Scientist: One phenylalanine stands out at this site, on a target helix with binder side chains gathered around it. The target is DNA polymerase-3 subunit epsilon from Actinomycetes: MADRVLAVGVVVLGAGGEFEGEFGSLVNPGVDPGPVEVHGITVERLRGAPLFSEVAGEVARLLRGRVMVAHNAEFDYEFLAAEFARAGIELPVERWLCTLSLNRRIRPPVGDLQLGTLAAHYGAEHRRAHDALEDARALAGVLRGSLAAADRDEVALPLVSCRARRARRPPSIPKTPCPYRSPGRMDEGGPLVQGMKVAITGETVMPREKLVERAVAVGLNVMGSVSRNTSVLVTNDRGLETAKARRAAEEGVPVVDEGTFLRLLDDVRPGVPAESVRA

The starting design is a 68-residue minibinder: MIFESIEIIFIYVPVTGQKFEIIKEILSKEPKTNNQKEIFEIVEKSEYYDDLDEEDVFLFLLWLERNQ

The predicted pose of the binder on its target:
Amino acid sequence: MADRVLAVGVVVLGAGGEFEGEFGSLVNPGVDPGPVEVHGITVERLRGAPLFSEVAGEVARLLRGRVMVAHNAEFDYEFLAAEFARAGIELPVERWLCTLSLNRRIRPPVGDLQLGTLAAHYGAEHRRAHDALEDARALAGVLRGSLAAADRDEVALPLVSCRARRARRPPSIPKTPCPYRSPGRMDEGGPLVQGMKVAITGETVMPREKLVERAVAVGLNVMGSVSRNTSVLVTNDRGLETAKARRAAEEGVPVVDEGTFLRLLDDVRPGVPAESVRA
Amino acid sequence: MIFESIEIIFIYVPVTGQKFEIIKEILSKEPKTNNQKEIFEIVEKSEYYDDLDEEDVFLFLLWLERNQ
């Protein structure tokens, strides 16, 4: 289960830099948020908060046509992108400016580049750490100071196009649920059946993303790890060089090489549809 | 200056962070590394191999940069 957004803090500046508005909300993640010791927000406060899908339209309206500024903007972008995808709404961010990246270029004489440290350095007010709206307000002050320092030192601003960023992101396994129930282990020699859990480890001849795409396209459930529930492990490595290979041996998971797997992909048998999980 | 003609939104999104704390605990028992592939190899050998993937490690590194 991926980590989820618990709050959104937004401050909007218009053309010319004047304050135009703000938006702050807790977000009910719709799942167990985990212990309060990790994130600092009580279950009671989260229970009363809207789901992300209920604020996504307002957040999107505020983002559209604007440069997103955040402290480690790639982090905030990735979490927003995931929540917007779950809500079925386009995330309308075309460009961002990361205050962390900017301050790495500036190299201010500070002990770390945390938001609170930079706020103190640039004389920006930071009233309550870990409050999303207060942190967004502090960012405005940090950016002002950072821009002045960057101008003085002739530091180029790290403005990022969201399209160009995608080229640096590592491949991910599918996050979409497999539409079929797992039928269990693959028998020796196959065949593969839709819903079978497939793990892949080690070097592959075909680009890993392409291999995963082909497996998903025919109804297989590609997993990031090996467990007792894994139907088959794909590896070109004949040894126990990886944790996945060692776990497969421990659990008795069948192993095939990439060539064999590709042949099995040509004859994947029909599976049993999975039923939707009801809330 | 580009900001004189462009509207700006400042955003901050706190998250659950459960996976990040798990990865931090896993790495506390290992020699220090900031290499994504090395970290993922360590994660694959842990008891959480089924719950964590390369994307989680990528996001963890972003989280670390923000908090260091």
């Amino acid at each position: 289960m991926a980590d989820r957004v618990l709050a959104v803090g937004v401050v909007v500046l218009g053309a010319g830099g004047e304050f135009e508005g703000e938006f702050g909300s807790l977000v009910n993640p719709g799942v167990d948020p985990g212990p309060v010791e990790v994130h600092g927000i009580t279950v009671e406060r989260l229970r009363g908060a809207p789901l992300f899908s209920e604020v996504a339209g307002e957040v999107a309206r505020l983002l559209r046509g604007r440069v997103m500024v955040a402290h480690n903007a790639e982090f905030d972008y990735e979490f927003l992108a995931a929540e917007f995808a779950r809500a079925g709404i386009e995330l309308p961010v075309e460009r961002w400016l990361c205050t962390l990246s900017l301050n790495r270029r500036i190299r201010p004489p500070v002990g770390d580049l945390q938001l609170g440290t930079l706020a103190a350095h640039y004389g920006a007010e930071h009233r309550r750490a870990h409050d999303a709206l207060e942190d967004a307000r502090a960012l405005a002050g940090v950016l002002r100071g950072s821009l002045a320092a960057a101008d003085r030192d002739e530091v180029a601003l790290p403005l990022v196009s969201c399209r160009a960023r995608r080229a640096r992101r590592p491949p991910s396994i599918p996050k979409t649920p497999c539409p079929y129930r797992s039928p269990g282990r693959m028998d020796e020699g196959g065949p593969l059946v839709q819903g079978m859990k497939v793990a892949i480890t080690g070097e592959t001849v075909m680009p890993r993303e392409k291999l995963v795409e082909r497996a998903v396209a025919v109804g297989l459930n590609v997993m990031g790890s090996v467990s007792r529930n894994t139907s088959v492990l794909v590896t070109n490595d004949r040894g126990l060089e990886t944790a996945k290979a060692r776990r497969a041996a421990e659990e008795g998971v069948p192993v095939v090489d990439e060539g064999t797997f590709l042949r099995l992909l040509d004859d994947v048998r029909p599976g049993v549809p999975a039923e939707s999980v009801r809330a | 200056m580009i900001f004189e003609s462009i509207e700006i939104i400042f955003i901050y999104v706190p998250v659950t962070g459960q996976k990040f704390e798990i990865i931090k605990e896993i790495l506390s028992k290992e020699p220090k590394t900031n290499n994504q592939k090395e970290i993922f190899e360590i994660v694959e050998k842990s008891e959480y191999y089924d719950d964590l993937d390369e994307e989680d490690v990528f996001l963890f590194l972003l989280w670390l940069e923000r908090n260091q």

Colleague: That is the target's F75. Nearby, the binder's strand pairs with target strands. All structures and outcomes here are computed predictions about the interface, not measurements.

Scientist: Is predicted binding worse or better with E to R at position 7, V to L at 13 and G to N at 17?

Colleague: Far worse, with no reliable pose. The binder's loop residue E7 forms a salt bridge with target R66, which arginine might repel. Strand residue V13 fits against target V5, V8 and L80, where leucine could be cramped, and loop residue G17 may need its flexibility. Any could be responsible.

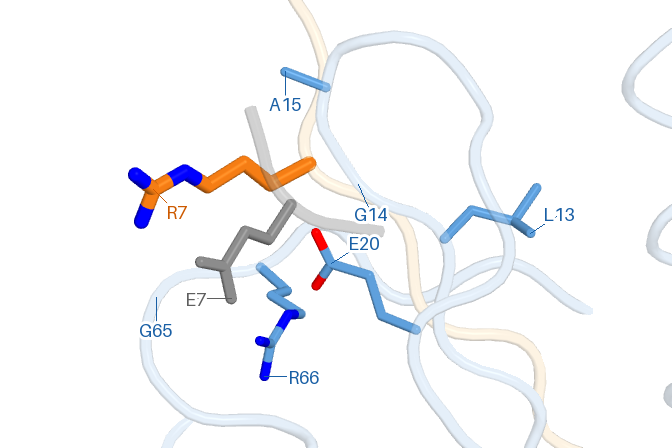
E to R at position 7 near target E20 and R66, with the old side chain gray, the new one orange and target residues blue. The close-ups each come from a single predicted structure, whose polar contacts are dashed; a bond that most other predictions lack is treated as absent in the text.

Scientist: What is the expected outcome of F to L at position 58?

Colleague: Probably unchanged binding. On the binder's third helix, F58 rests against target E74, E78 and R169, while leucine only grazes R169. That packing seems dispensable, but the starting design stays.

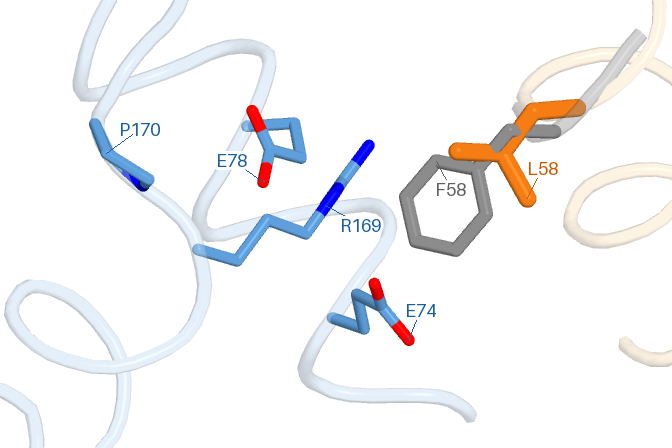
F to L at position 58, with target E74, E78 and R169.

Scientist: Are G to L at position 17 and K to M at 45 a predicted upgrade?

Colleague: No, a downgrade. Leucine reaches target V38, but glycine's backbone hydrogen bond to target D3 disappears. Position 45, on the second helix, goes from no steady contact to brushing target R228. The binder shifts and its strand loses packing on target L139 and A132, which may outweigh the gains.

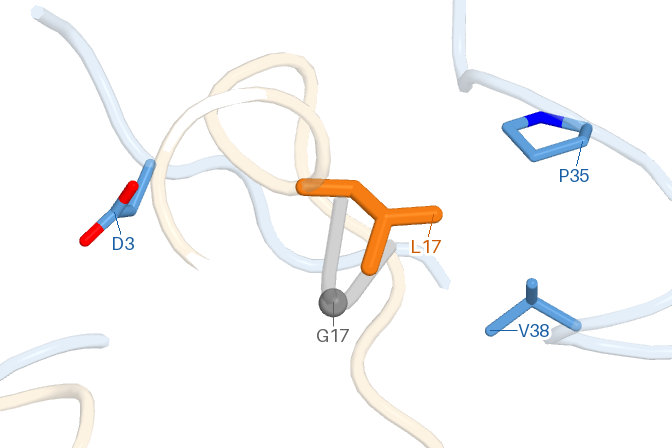
G to L at position 17, with target D3, P35 and V38.

Scientist: In what direction would F to Y at position 3, I to R at 8 and T to S at 16 move binding?

Colleague: Sharply downward in the prediction, with no dependable placement. In the starting design, loop residue F3 touches target L97 and L147, strand residue I8 lies against target V69, and loop residue T16 hydrogen-bonds to target D3. A charge in that greasy strand position is my suspect, though it isn't tested alone.

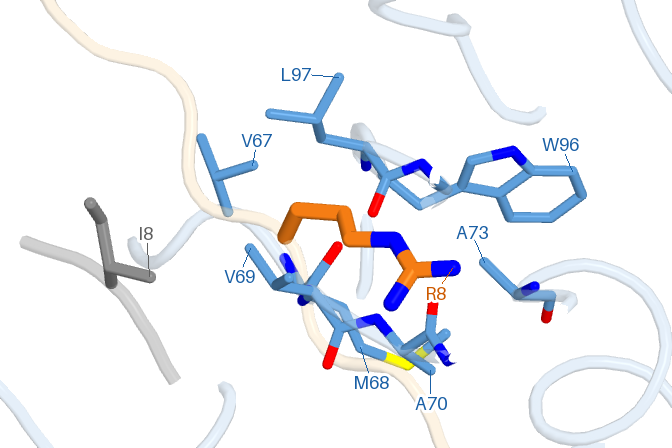
I to R at position 8, laid onto the earlier pose beside target V67, M68 and V69.

Scientist: Take E to D at position 7, T to P at 16 and F to L at 58. Does this candidate retain, exceed or fall short of the best design so far?

Colleague: Its predicted binding falls far short, and the pose is uncertain. Leucine 58 is tolerated alone. Aspartate shortens the reach toward target R66, while proline removes the hydroxyl and backbone NH available to T16 for bonding with target D3 and R4.

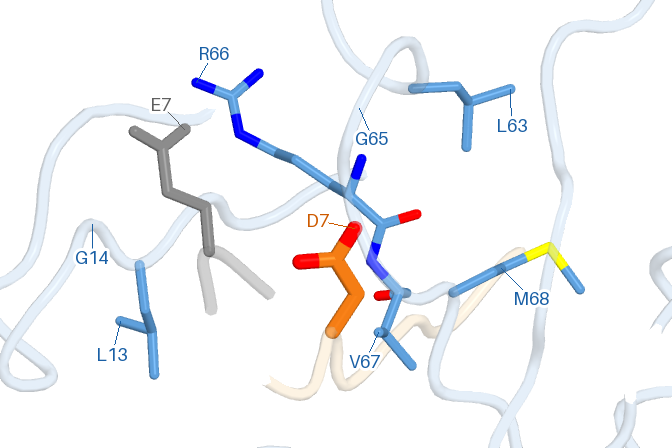
E to D at position 7, laid onto the earlier pose near target G14, R66 and V67.

Scientist: Do F to V at position 20, F to P at 58 and R to E at 66 strengthen binding?

Colleague: No, predicted binding gets much weaker, without a credible pose. The binder's F20, on its first helix, covers target F75 and F79, and its R66, on the third, pairs with target D76. Valine offers less surface, glutamate could repel D76, and proline could disrupt the helix.

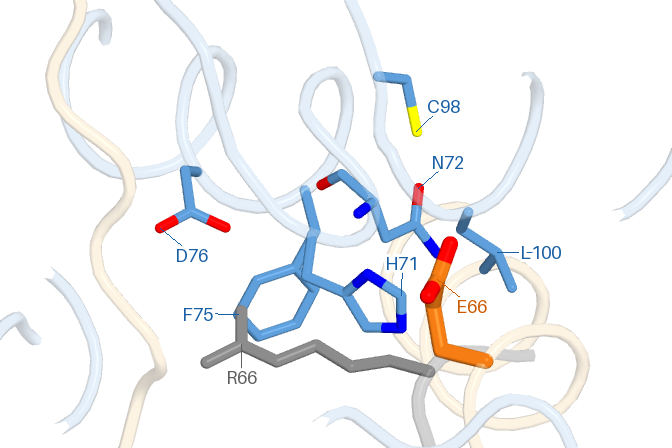
R to E at position 66, laid onto the earlier pose near target F75 and D76.

Scientist: Is modelled binding worse or better with E to D at position 7 and I to V at 9?

Colleague: Better, so this becomes the best design so far. D7 gives up the salt bridge to target R66 but hydrogen-bonds to the backbone of target A15. V9 keeps the strand pairing and touches target L63, R66 and M68, losing V10 and L62. The contacts don't clearly explain the gain. It does make proline 16 the likelier culprit in the earlier candidate with D7.

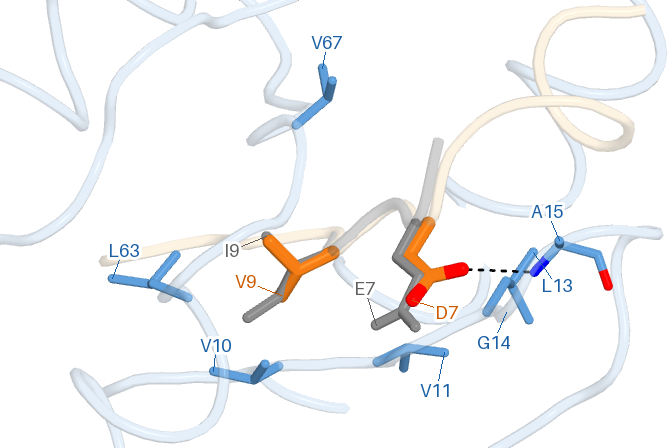
I to V at position 9 and E to D at 7, with target V10, A15, L63 and V67.

Scientist: What should we expect from V to T at position 9, Y to F at 49 and L to E at 62?

Colleague: Probably greatly diminished binding, and no pose can be trusted. Loop residue Y49 hardly meets the target. Threonine brings a hydroxyl into V9's hydrophobic surroundings, and glutamate replaces a helix leucine lying against target E74 and F75. Either polar substitution could be costly.

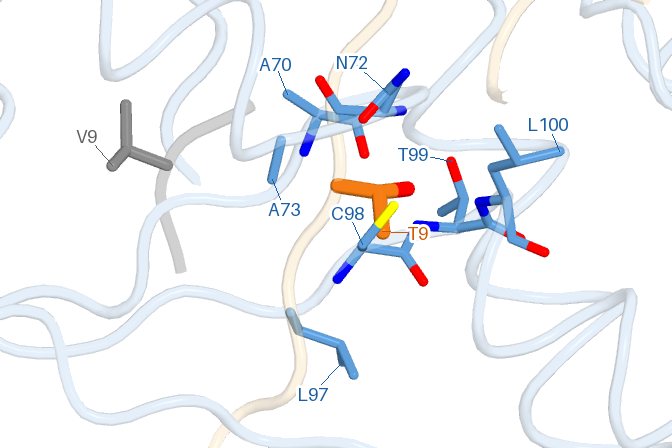
V to T at position 9, laid onto the earlier pose with target A70, L97 and C98.

Scientist: Are F to I at position 10, Y to R at 12 and T to S at 16 an upgrade?

Colleague: Yes, a predicted upgrade, and all carry forward. On the strand, I10 keeps most of phenylalanine's hydrophobic contacts, including target L139 and L143, and adds A136. R12 turns tyrosine's packing against target D135 into a salt bridge, while S16 preserves threonine's hydrogen bonds. Elsewhere, binder E44 and D50 pair with target R247 and K197. The charge match at 12 is attractive, but the credit can't be divided.

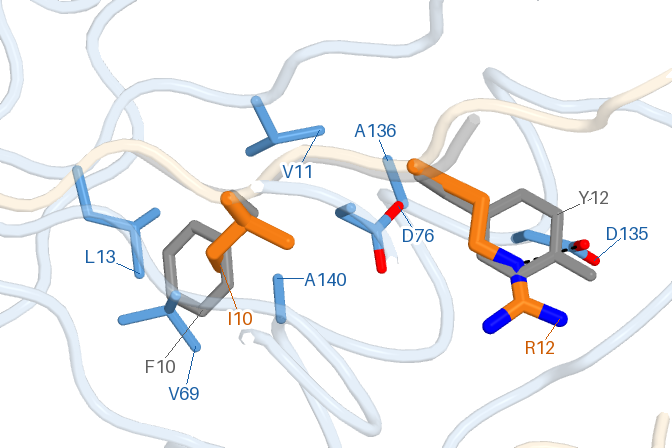
F to I at position 10 and Y to R at 12, with target V69, D135, A136 and A140.

Scientist: Which way, if any, would E to T at position 44 move binding?

Colleague: It stays put in the prediction, so we keep E44. This second-helix residue loses its salt bridge to target R247, while binder D51 gains one to target K197, perhaps compensating.

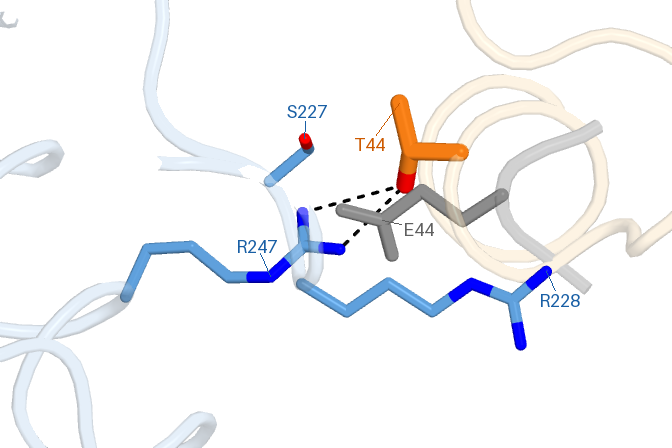
E to T at position 44, with target S227, R228 and R247.

Scientist: With P to D at position 14, is the binding of the best design so far retained, exceeded or missed?

Colleague: The prediction exceeds it, and D14 stays. Proline pairs with the backbone of target L6, whereas aspartate pairs with both L6 and A7. Gaining a backbone NH plausibly extends the strand pairing, enough to offset the like charge of nearby target D135.

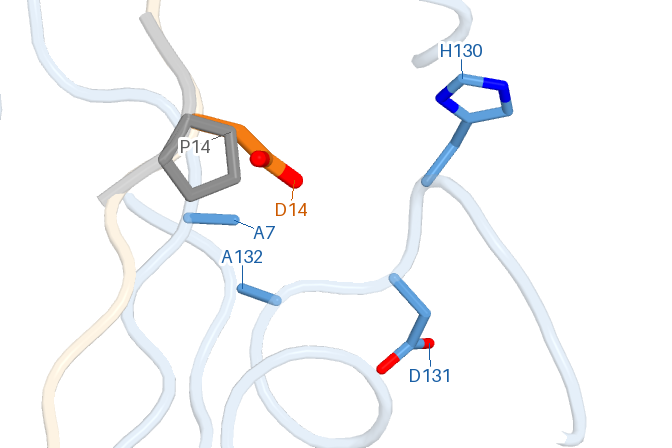
P to D at position 14, with target A7, H130, D131 and A132.

Scientist: Do Q to K at position 18, K to Y at 19 and Y to A at 49 strengthen binding?

Colleague: Yes, as modelled, and all are kept. On the first helix, K18 replaces a hydrogen bond to target D32's backbone with a salt bridge to its side chain. Y19 lies against target A2 and D3, dropping lysine's contacts with M1. A49 trades packing on target N229 for a backbone hydrogen bond to K197. Any of these may contribute.

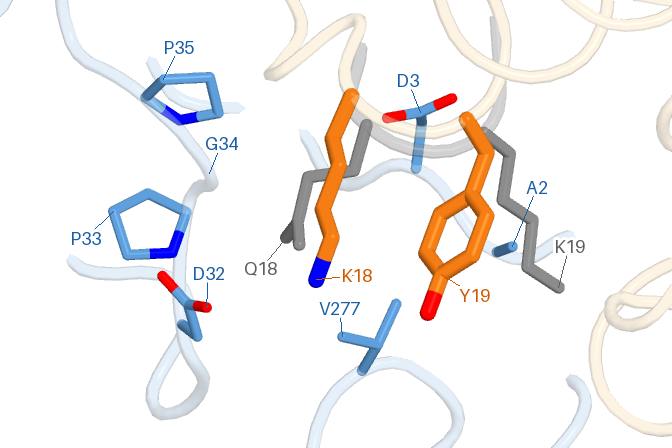
Q to K at position 18 and K to Y at 19, with target A2, D3 and D32.

Scientist: Is predicted binding worse or better with M to D at position 1, G to E at 17 and E to K at 65?

Colleague: Worse. The binder's terminal methionine touches target D151, so aspartate sets like charges together. On the third helix, lysine does the same beside target R104, giving up glutamate's salt bridge there and its hydrogen bond to target N72. E17 keeps its bond to target D3 and reaches V38. Repulsion is a reasonable explanation.

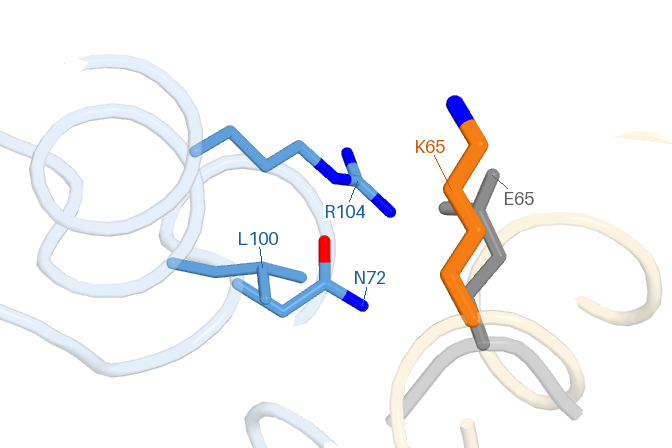
E to K at position 65, with target N72, L100 and R104.

Scientist: What is the expected outcome of F to Y at position 3, V to S at 13 and D to Y at 14?

Colleague: Probably unchanged binding, so they aren't adopted. Y3 keeps only target L147 from phenylalanine's broad patch. S13 trades packing on target V5 and L80 for a side-chain hydrogen bond to D76. Y14 keeps the backbone pairing, touches target H130 and hydrogen-bonds to D135. Polar gains may balance the lost packing.

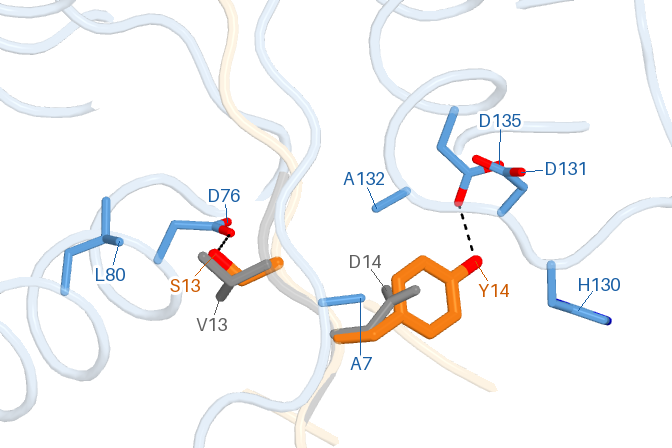
D to Y at position 14 and V to S at 13, with target D76, L80, H130 and D135.

Scientist: Which design comes out best overall?

Colleague: The one that adds K18, Y19 and A49 to D7, V9, I10, R12, D14 and S16. It is predicted to bind far better than the start, with a confident interface: MIFESIDIVIIRVDVSGKYFEIIKEILSKEPKTNNQKEIFEIVEKSEYADDLDEEDVFLFLLWLERNQ

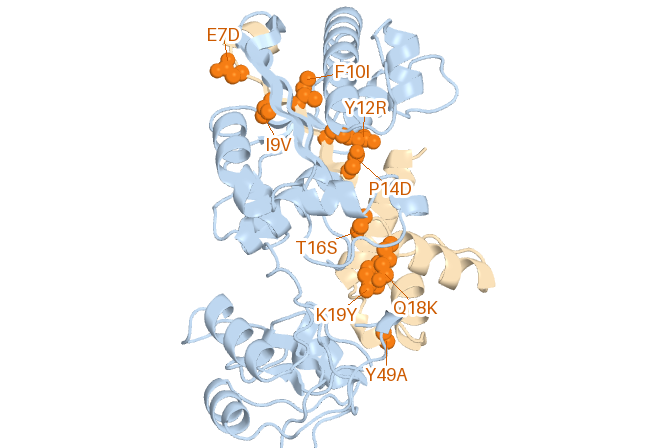
The final complex, with the target pale blue, the binder pale orange and side chains differing from the start as orange spheres.

Scientist: So what does this target want from a binder?

Colleague: The predictions favor a well-paired strand, hydrophobic at binder positions 8 to 11, with a backbone NH at 14 and a small hydroxyl side chain at 16. The best design covers target F75 with binder V15, F20, L62 and W63. It also matches charges, with binder R12, K18 and R66 facing target D135, D32 and D76, and binder E65 facing target R104. Positions 44 and 58 look more forgiving.

The predictions lean against polar residues in the strand's hydrophobic stretch, proline at 14 or 16, replacing G17, and reversing the charge at 65 or 66. Apart from proline 14, those warnings rest on combined substitutions and are less certain.